The target is a putative phage-associated Cro-like protein from Lactobacillales.

Target sequence: MFVNLKRLKAERVAKGMTQDEISKNLEWSKAKYTKLENGYSKLGADDLAKIANIIGIEDMNIFFNFDVDEMERERTKQLVS

Starting nanobody sequence: EVQLVESGGGLVKPGGSLRLSCAASGFTFSTALLAWFRQAPGKEREFVSAIFDDGGIFYADSVKGRFTISRDNAKNSLYLQMNSLRAEDTAVYYCAAKVLISSTTPRDYWGQGTLVTVSS

Folding the sequences together gives this model.
């Protein structure tokens, strides 16, 4: 899954919204929302944008976590050795 | 072997334009999430833009309306058109790919970076 679903859930919960409430705001079935949030359905870009808008997320980078590459790890290793 | 190789960086005056390219190999490009990140001197790496395999696009607020991400799956290439450049856009720009190795498990790859300097 491309999107950080654990972070998506955390942001929904932080805004005090249940899955049922966010589903109603999105005009989706609760089943559609819960499958996406739990990773049973692929979360596409359009649906992510709709969810983020309802929750009020301004900074989308929180959903696009990338691992630090070997170049960054080697640079850090040189600084501490 | 997975490779991401950025190019197109350079020195440009404020208000100018640059087009960055990222040549990819060693993975199925058409199904990957592709992104640009940047790291300014003394700052943490930050998100610039992402393009999904379904064609959906996201931008950081700081670049929205000025930068355009695109992908060419036939050429295994990712692009970033940067217009109306400002001094604060000065950074090393990195190409990144998130590749699904299963339906739920991604593997992340990074390029080496290309330097963009915006200065009078």
């Amino acid at each position: 899954m491309f999107v950080n679903l654990k972070r998506l859930k955390a942001e929904r919960v932080a805004k005090g919204m249940t899955q049922d409430e966010i589903s109603k705001n999105l005009e989706w079935s609760k089943a559609k929302y819960t499958k996406l949030e739990n990773g049973y359905s692929k979360l596409g870009a359009d649906d992510l944008a709709k969810i983020a808008n309802i929750i009020g997320i301004e900074d989308m980078n929180i959903f696009f976590n990338f691992d630090v590459d070997e170049m960054e790890r080697e640079r850090t290793k040189q600084l501490v050795s | 072997e997975v490779q991401l190789v950025e190019s197109g960086g350079g020195l440009v005056k404020p208000g100018g334009s640059l087009r960055l390219s990222c040549a990819a190999s060693g993975f199925t490009f058409s199904t990957a999430l592709l992104a640009w990140f940047r790291q300014a001197p003394g700052k943490e790496r930050e998100f610039v833009s992402a393009i999904f395999d379904d064609g959906g696009i996201f931008y950081a607020d700081s670049v929205k309306g000025r930068f355009t991400i695109s992908r060419d799956n036939a050429k295994n290439s990712l692009y970033l058109q940067m217009n109306s450049l400002r001094a604060e856009d000065t950074a090393v720009y990195y190409c990144a790919a998130k590749v699904l190795i299963s339906s739920t498990t991604p593997r992340d790859y990074w390029g080496q970076g290309t330097l963009v300097t915006v200065s009078s």

All structures and rankings here come from computed predictions of the interface, not from measurements.

## Step 1

The binder substitutions L33->Y/F58->V score far below the starting design. Originally, binder L33 in CDR1 rests against target F2 and F64, while binder F58 in CDR2 covers target A45, L48, A49, M60 and F64. The variant cannot be placed reliably, so neither change to these hydrophobic contacts can be singled out.

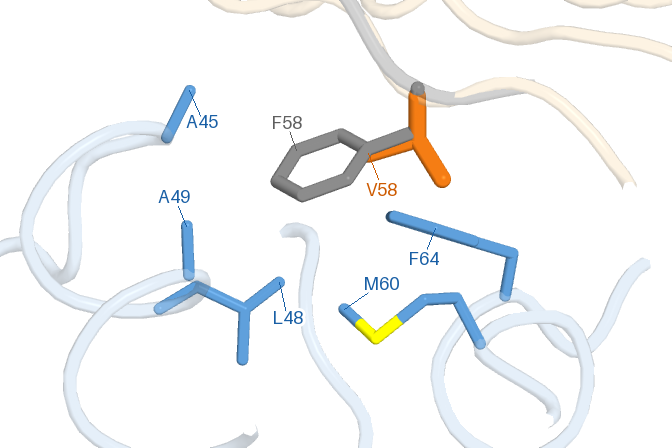
Binder F58->V is overlaid on the earlier pose beside target A45, L48, A49, M60 and F64, with the old side chain gray, the new one orange and target residues blue. These views use one predicted model apiece and draw its polar contacts as dashes; the description keeps to bonds found in a majority of the models.

## Step 2

F58->V/L100->R/P106->D ranks far better than the start and becomes the running best. Binder V58 keeps target A45, M60 and F64 but no longer reaches L48 or A49. In the binder's CDR3, R100 only grazes target M1 and F2, where leucine packed, while D106 gains contact with target F2. Binder D53 loses its salt bridge to target K42. No single substitution can take the credit, but the tolerance of V58 casts suspicion on Y33 in step 1.

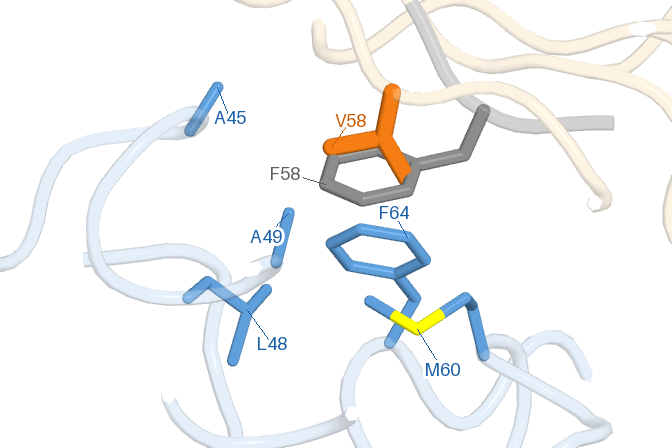
Binder F58->V is shown with target A45, L48, A49, M60 and F64.

## Step 3

The predicted effect of F52->W/K98->E is strongly negative. In the running best, binder F52 contacts target V3, A45 and F64, and binder K98 lies against target F2 and F66 while hydrogen-bonding to the backbone of F64 and N65. Glutamate cannot donate those bonds, which may contribute. The variant docks differently, with W52 on target K9, A10 and M71, and E98 salt-bridged to target K9 and R12 but close to the like-charged E37.

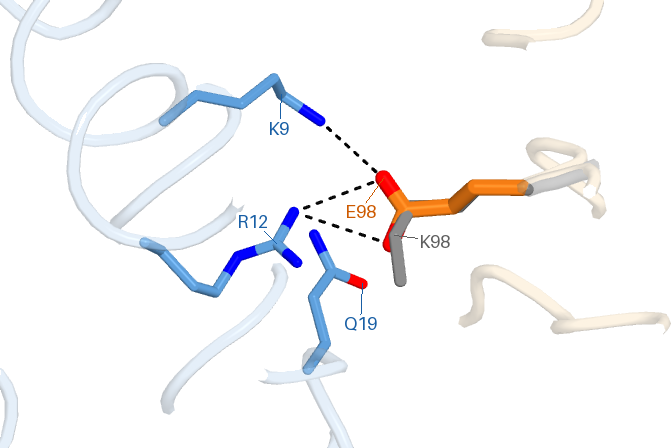
Binder K98->E appears with target K9, R12 and Q19, the old binder overlaid on the new pose.

## Step 4

I57->F/R100->T/R107->L ranks far worse than the running best and yields no dependable pose. Beforehand, binder I57 only brushes target A45, binder R100 skims target M1 and F2, and binder R107 has no stable partner. Such light contacts do not explain the loss.

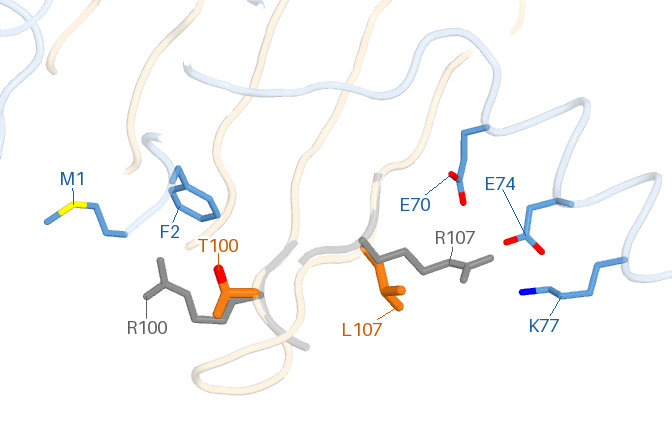
Binder R100->T/R107->L is overlaid on the earlier pose near target M1, F2, E70, E74 and K77.

## Step 5

With K98->H/R100->H, the design scores far below the running best. The pose shifts, putting binder H98 against target M1 and F2, and binder H100 against target S41 and K42. Histidine may lack the reach that lets lysine lie along target F66 and bond to the nearby backbone.

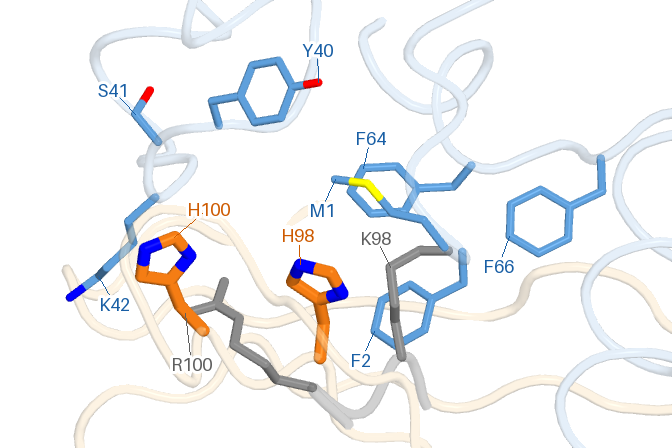
Binder K98->H/R100->H is shown with target M1, F2, S41, K42, F64 and F66.

## Step 6

F52->V/D108->F has a large negative predicted effect, and the binder's placement becomes uncertain. Valine offers less surface than binder F52 presents to target V3, A45 and F64. Binder D108 contacts target F66 and hydrogen-bonds to the backbone of target D67, a bond that a phenylalanine side chain cannot make. Either change could matter.

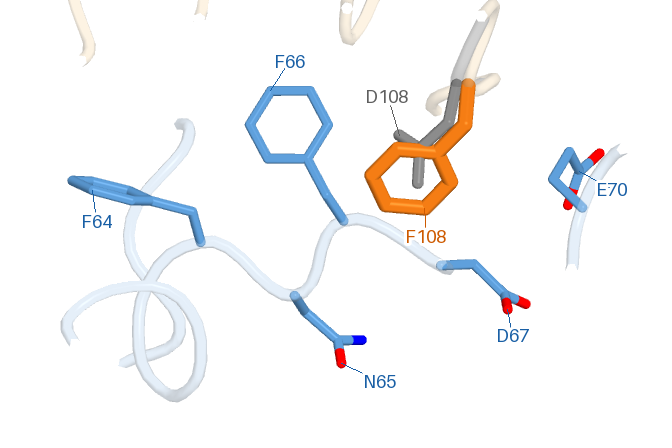
Binder D108->F is overlaid on the earlier pose near target N65, F66 and D67.

## Step 7

The variant F52->K/V58->E/K98->Y ranks far worse, with no reliable docking. It puts charges where binder F52 and V58 meet the nonpolar surface around target A45 and F64, and burying them is probably costly. It also removes the lysine that bonds to the target backbone at F64 and N65.

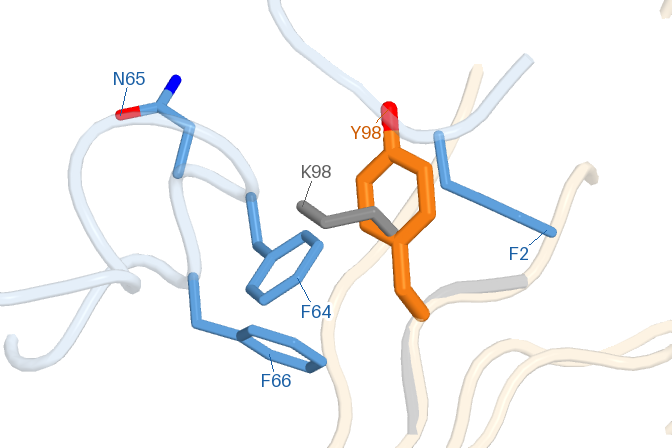
Binder K98->Y is overlaid on the earlier pose beside target F2, F64, N65 and F66.

## Step 8

L33->N/D54->N/D108->S scores far below the running best and has no trustworthy pose. Binder L33, which sits among target F2, F64 and F66, becomes polar. Binder D54 loses the charge that pairs with target K42, and serine at binder position 108 may be too short to reach the backbone of target D67. Their effects cannot be separated.

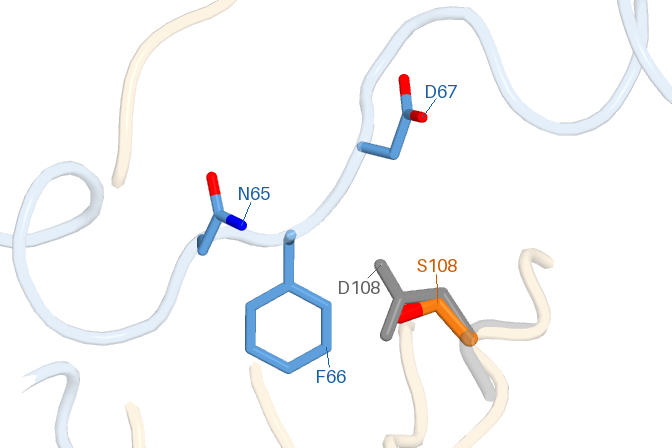
Binder D108->S is overlaid on the earlier pose beside target N65, F66 and D67.

## Step 9

For F52->D/V58->F/R107->K, the predicted effect is negative. Binder D52 gives up the ring's packing on target V3, A45 and F64 and merely grazes F2. Binder F58 reaches target L48 but loses M60, and binder K107, like the arginine, finds no lasting partner. Lost nonpolar contact plausibly outweighs a new hydrogen bond from binder Y94 to target R75.

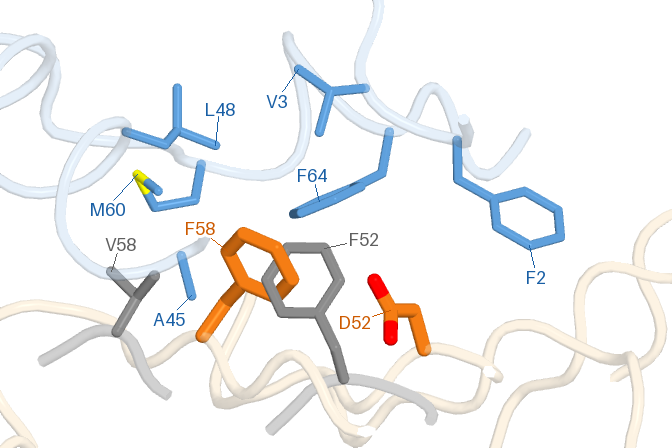
Binder F52->D/V58->F is shown with target F2, V3, A45, L48, M60 and F64.

## Step 10

F52->Y/R100->K/R107->K ranks worse than the running best. Binder Y52 keeps target A45 and F64 and trades V3 for G44. Binder K100 settles against target F2, while binder K107 remains unengaged. The added hydroxyl may suit this nonpolar site poorly, though the contacts offer no clear cause.

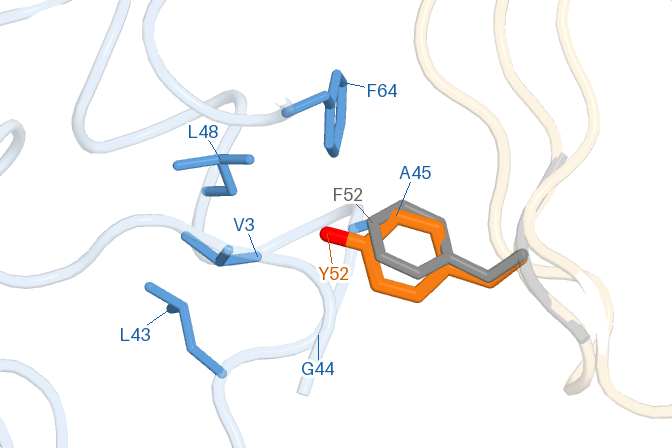
Binder F52->Y is shown with target V3, G44, A45 and F64.

## Step 11

A32->Q/I57->L/D106->G scores far below the running best, leaving the pose unresolved. Binder A32 and I57 previously make only glancing contact with target F2 and A45, respectively, whereas binder D106 packs against target F2. Glycine removes that side chain and may loosen CDR3, although its role is not isolated.

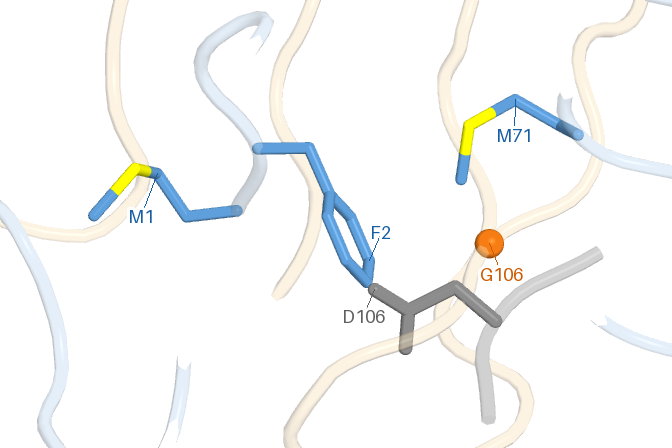
Binder D106->G is shown with target M1, F2 and M71.

## Step 12

The predicted effect of F52->L/R100->K is positive, and both substitutions enter the running best. Binder L52 retains target F64 but releases V3 and A45. Binder K100 packs against target F2, which arginine only skimmed, and binder D53 and D54 gain packing on target F2 and K42, respectively. Step 10 also contains K100, so the contrast suggests that leucine suits position 52 better than tyrosine, provided R107->K matters little.

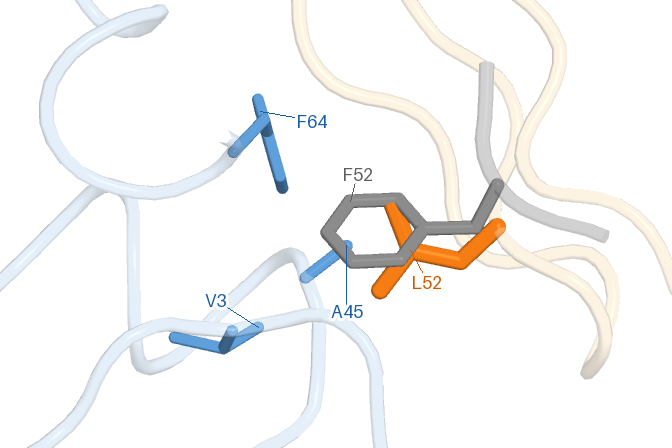
Binder F52->L is shown with target V3, A45 and F64.

## Step 13

T31->A/D54->N ranks far worse than the new running best. Binder residue 31 scarcely meets target F2 in either form. Binder N54, however, loses both the salt bridge and the packing with target K42 and only brushes L43. Because asparagine is close to aspartate in size, the missing charge is the likeliest cause, though T31->A may contribute.

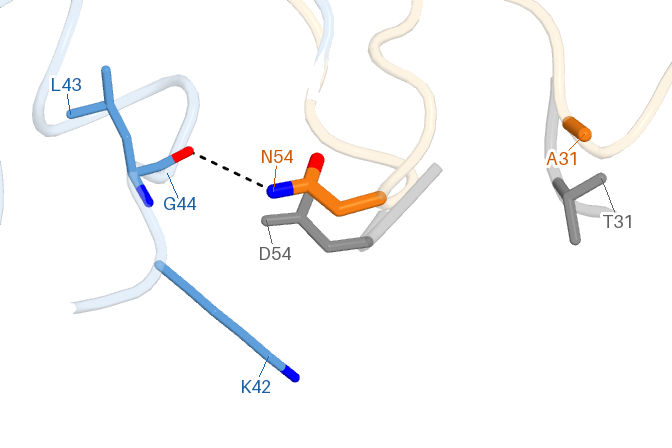
Binder T31->A/D54->N is shown with target K42, L43 and G44.

## Step 14

L52->M/D53->M/V58->M has a strongly negative predicted effect. Binder residue 52 moves from target F64 to A45, while binder residue 53 stays on target F2. Binder M58 gains target L48 and A49 but leaves A45, and binder D54 stops packing against target K42. Flexible methionines may fit less precisely, but the contacts alone do not account for so large a drop.

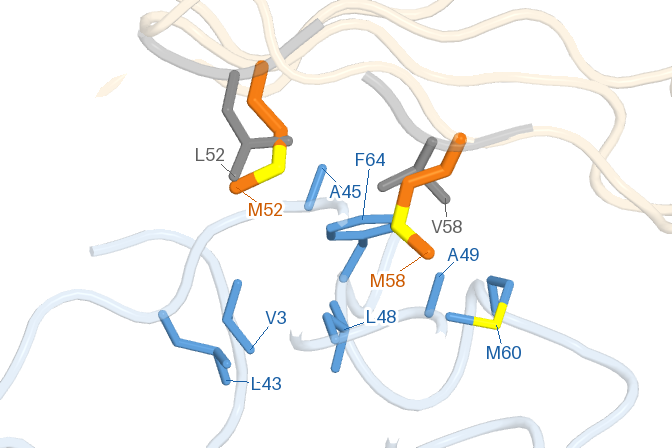
Binder L52->M/V58->M is shown with target A45, L48, A49, M60 and F64.

## Step 15

With L33->D/I57->N, the design scores far below the running best and cannot be docked with confidence. Binder I57 has little contact to lose, but binder L33 lies among target F2, F64 and F66. A carboxylate there would probably shed water without finding a compensating partner.

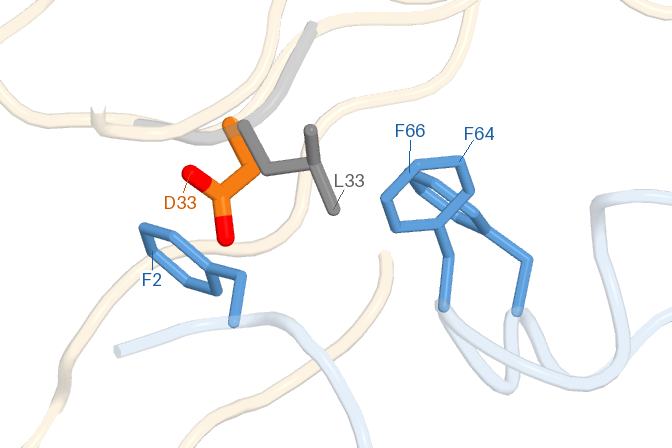
Binder L33->D is overlaid on the earlier pose among target F2, F64 and F66.

## Step 16

A32->V/L33->I/V58->I ranks far worse. Binder V32 loses alanine's faint contact with target F2. Binder I33 keeps target F2 and F66, and binder I58 keeps target A45 and M60, but both lose target F64. Adjacent beta-branched residues in CDR1 may disturb the fit around that ring, even though the chemistry stays hydrophobic.

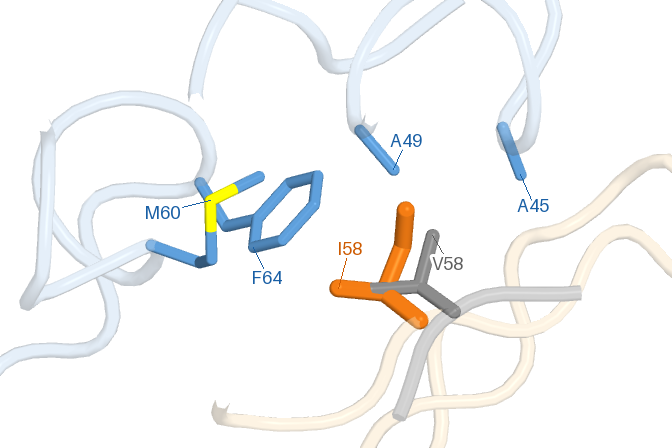
Binder V58->I is shown with target A45, A49, M60 and F64.

## Step 17

L52->F/I57->A/V58->I scores above the running best and replaces it. Binder F52 adds target V3, G44 and A45 to its contact with F64, and binder I58 adds target L48 and A49 while keeping A45, M60 and F64. Binder A57 remains peripheral. This broader coverage seems to outweigh packing lost by binder R45, D53 and D54. The tolerance of I58 here suggests that the loss in step 16 depends on the residues accompanying it.

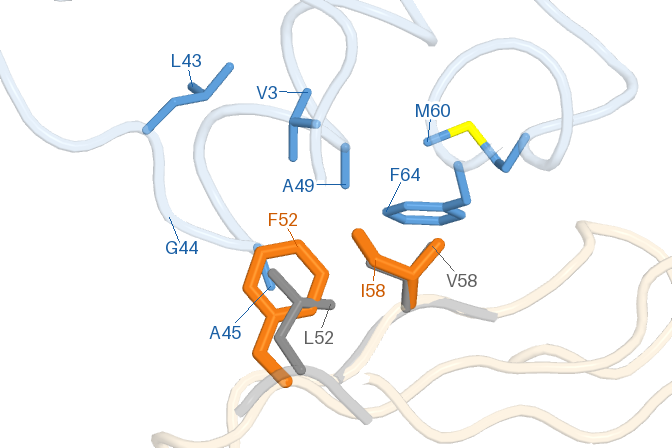
Binder L52->F/V58->I is shown with target V3, G44, A45, A49, M60 and F64.

## Overall result and target preferences

The step 17 design is the overall best, ranking far better than the start, with a confidently predicted interface. It differs from the start by I57->A/F58->I/L100->K/P106->D.

Final sequence: EVQLVESGGGLVKPGGSLRLSCAASGFTFSTALLAWFRQAPGKEREFVSAIFDDGGAIYADSVKGRFTISRDNAKNSLYLQMNSLRAEDTAVYYCAAKVKISSTTDRDYWGQGTLVTVSS

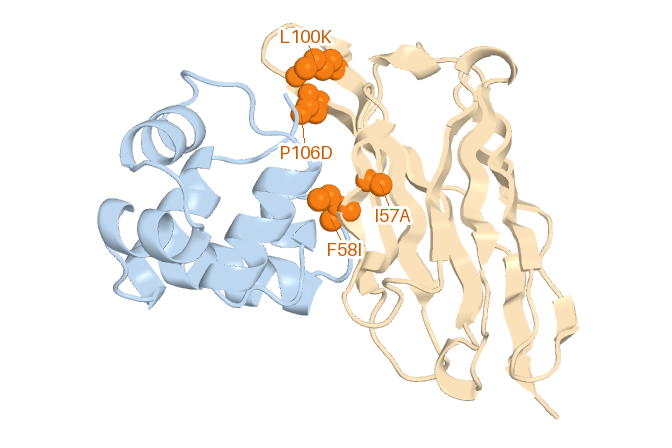
The whole final complex shows the target in pale blue and the binder in pale orange, with side chains that differ from the start as orange spheres.

The predictions favor a binder that covers the target's F2, F64 and F66 rings. Binder L33 touches each of them, while binder A35, F37, F47, A50, A96 and W110 add nonpolar surface around target F64 or F66. In CDR2, the favored pair is phenylalanine at 52 and isoleucine at 58, spanning the target surface around A45, M60 and F64. Leucine at 52 and valine at 58 are also accommodated.

Around this core, the predictions favor specific charged residues. Binder D54 pairs with target K42, binder K98 bonds to the target backbone at F64 and N65, and binder D108 bonds to it at D67. Binder K100 and D106 rest against target F2, although neither is tested alone.

Variants rank worse when they replace binder L33, K98 or D108, neutralize D54, put charge at 52 or 58, or fill CDR2 with methionines. These changes all occur alongside others, so the case against each is an inference, but the predictions favor avoiding them.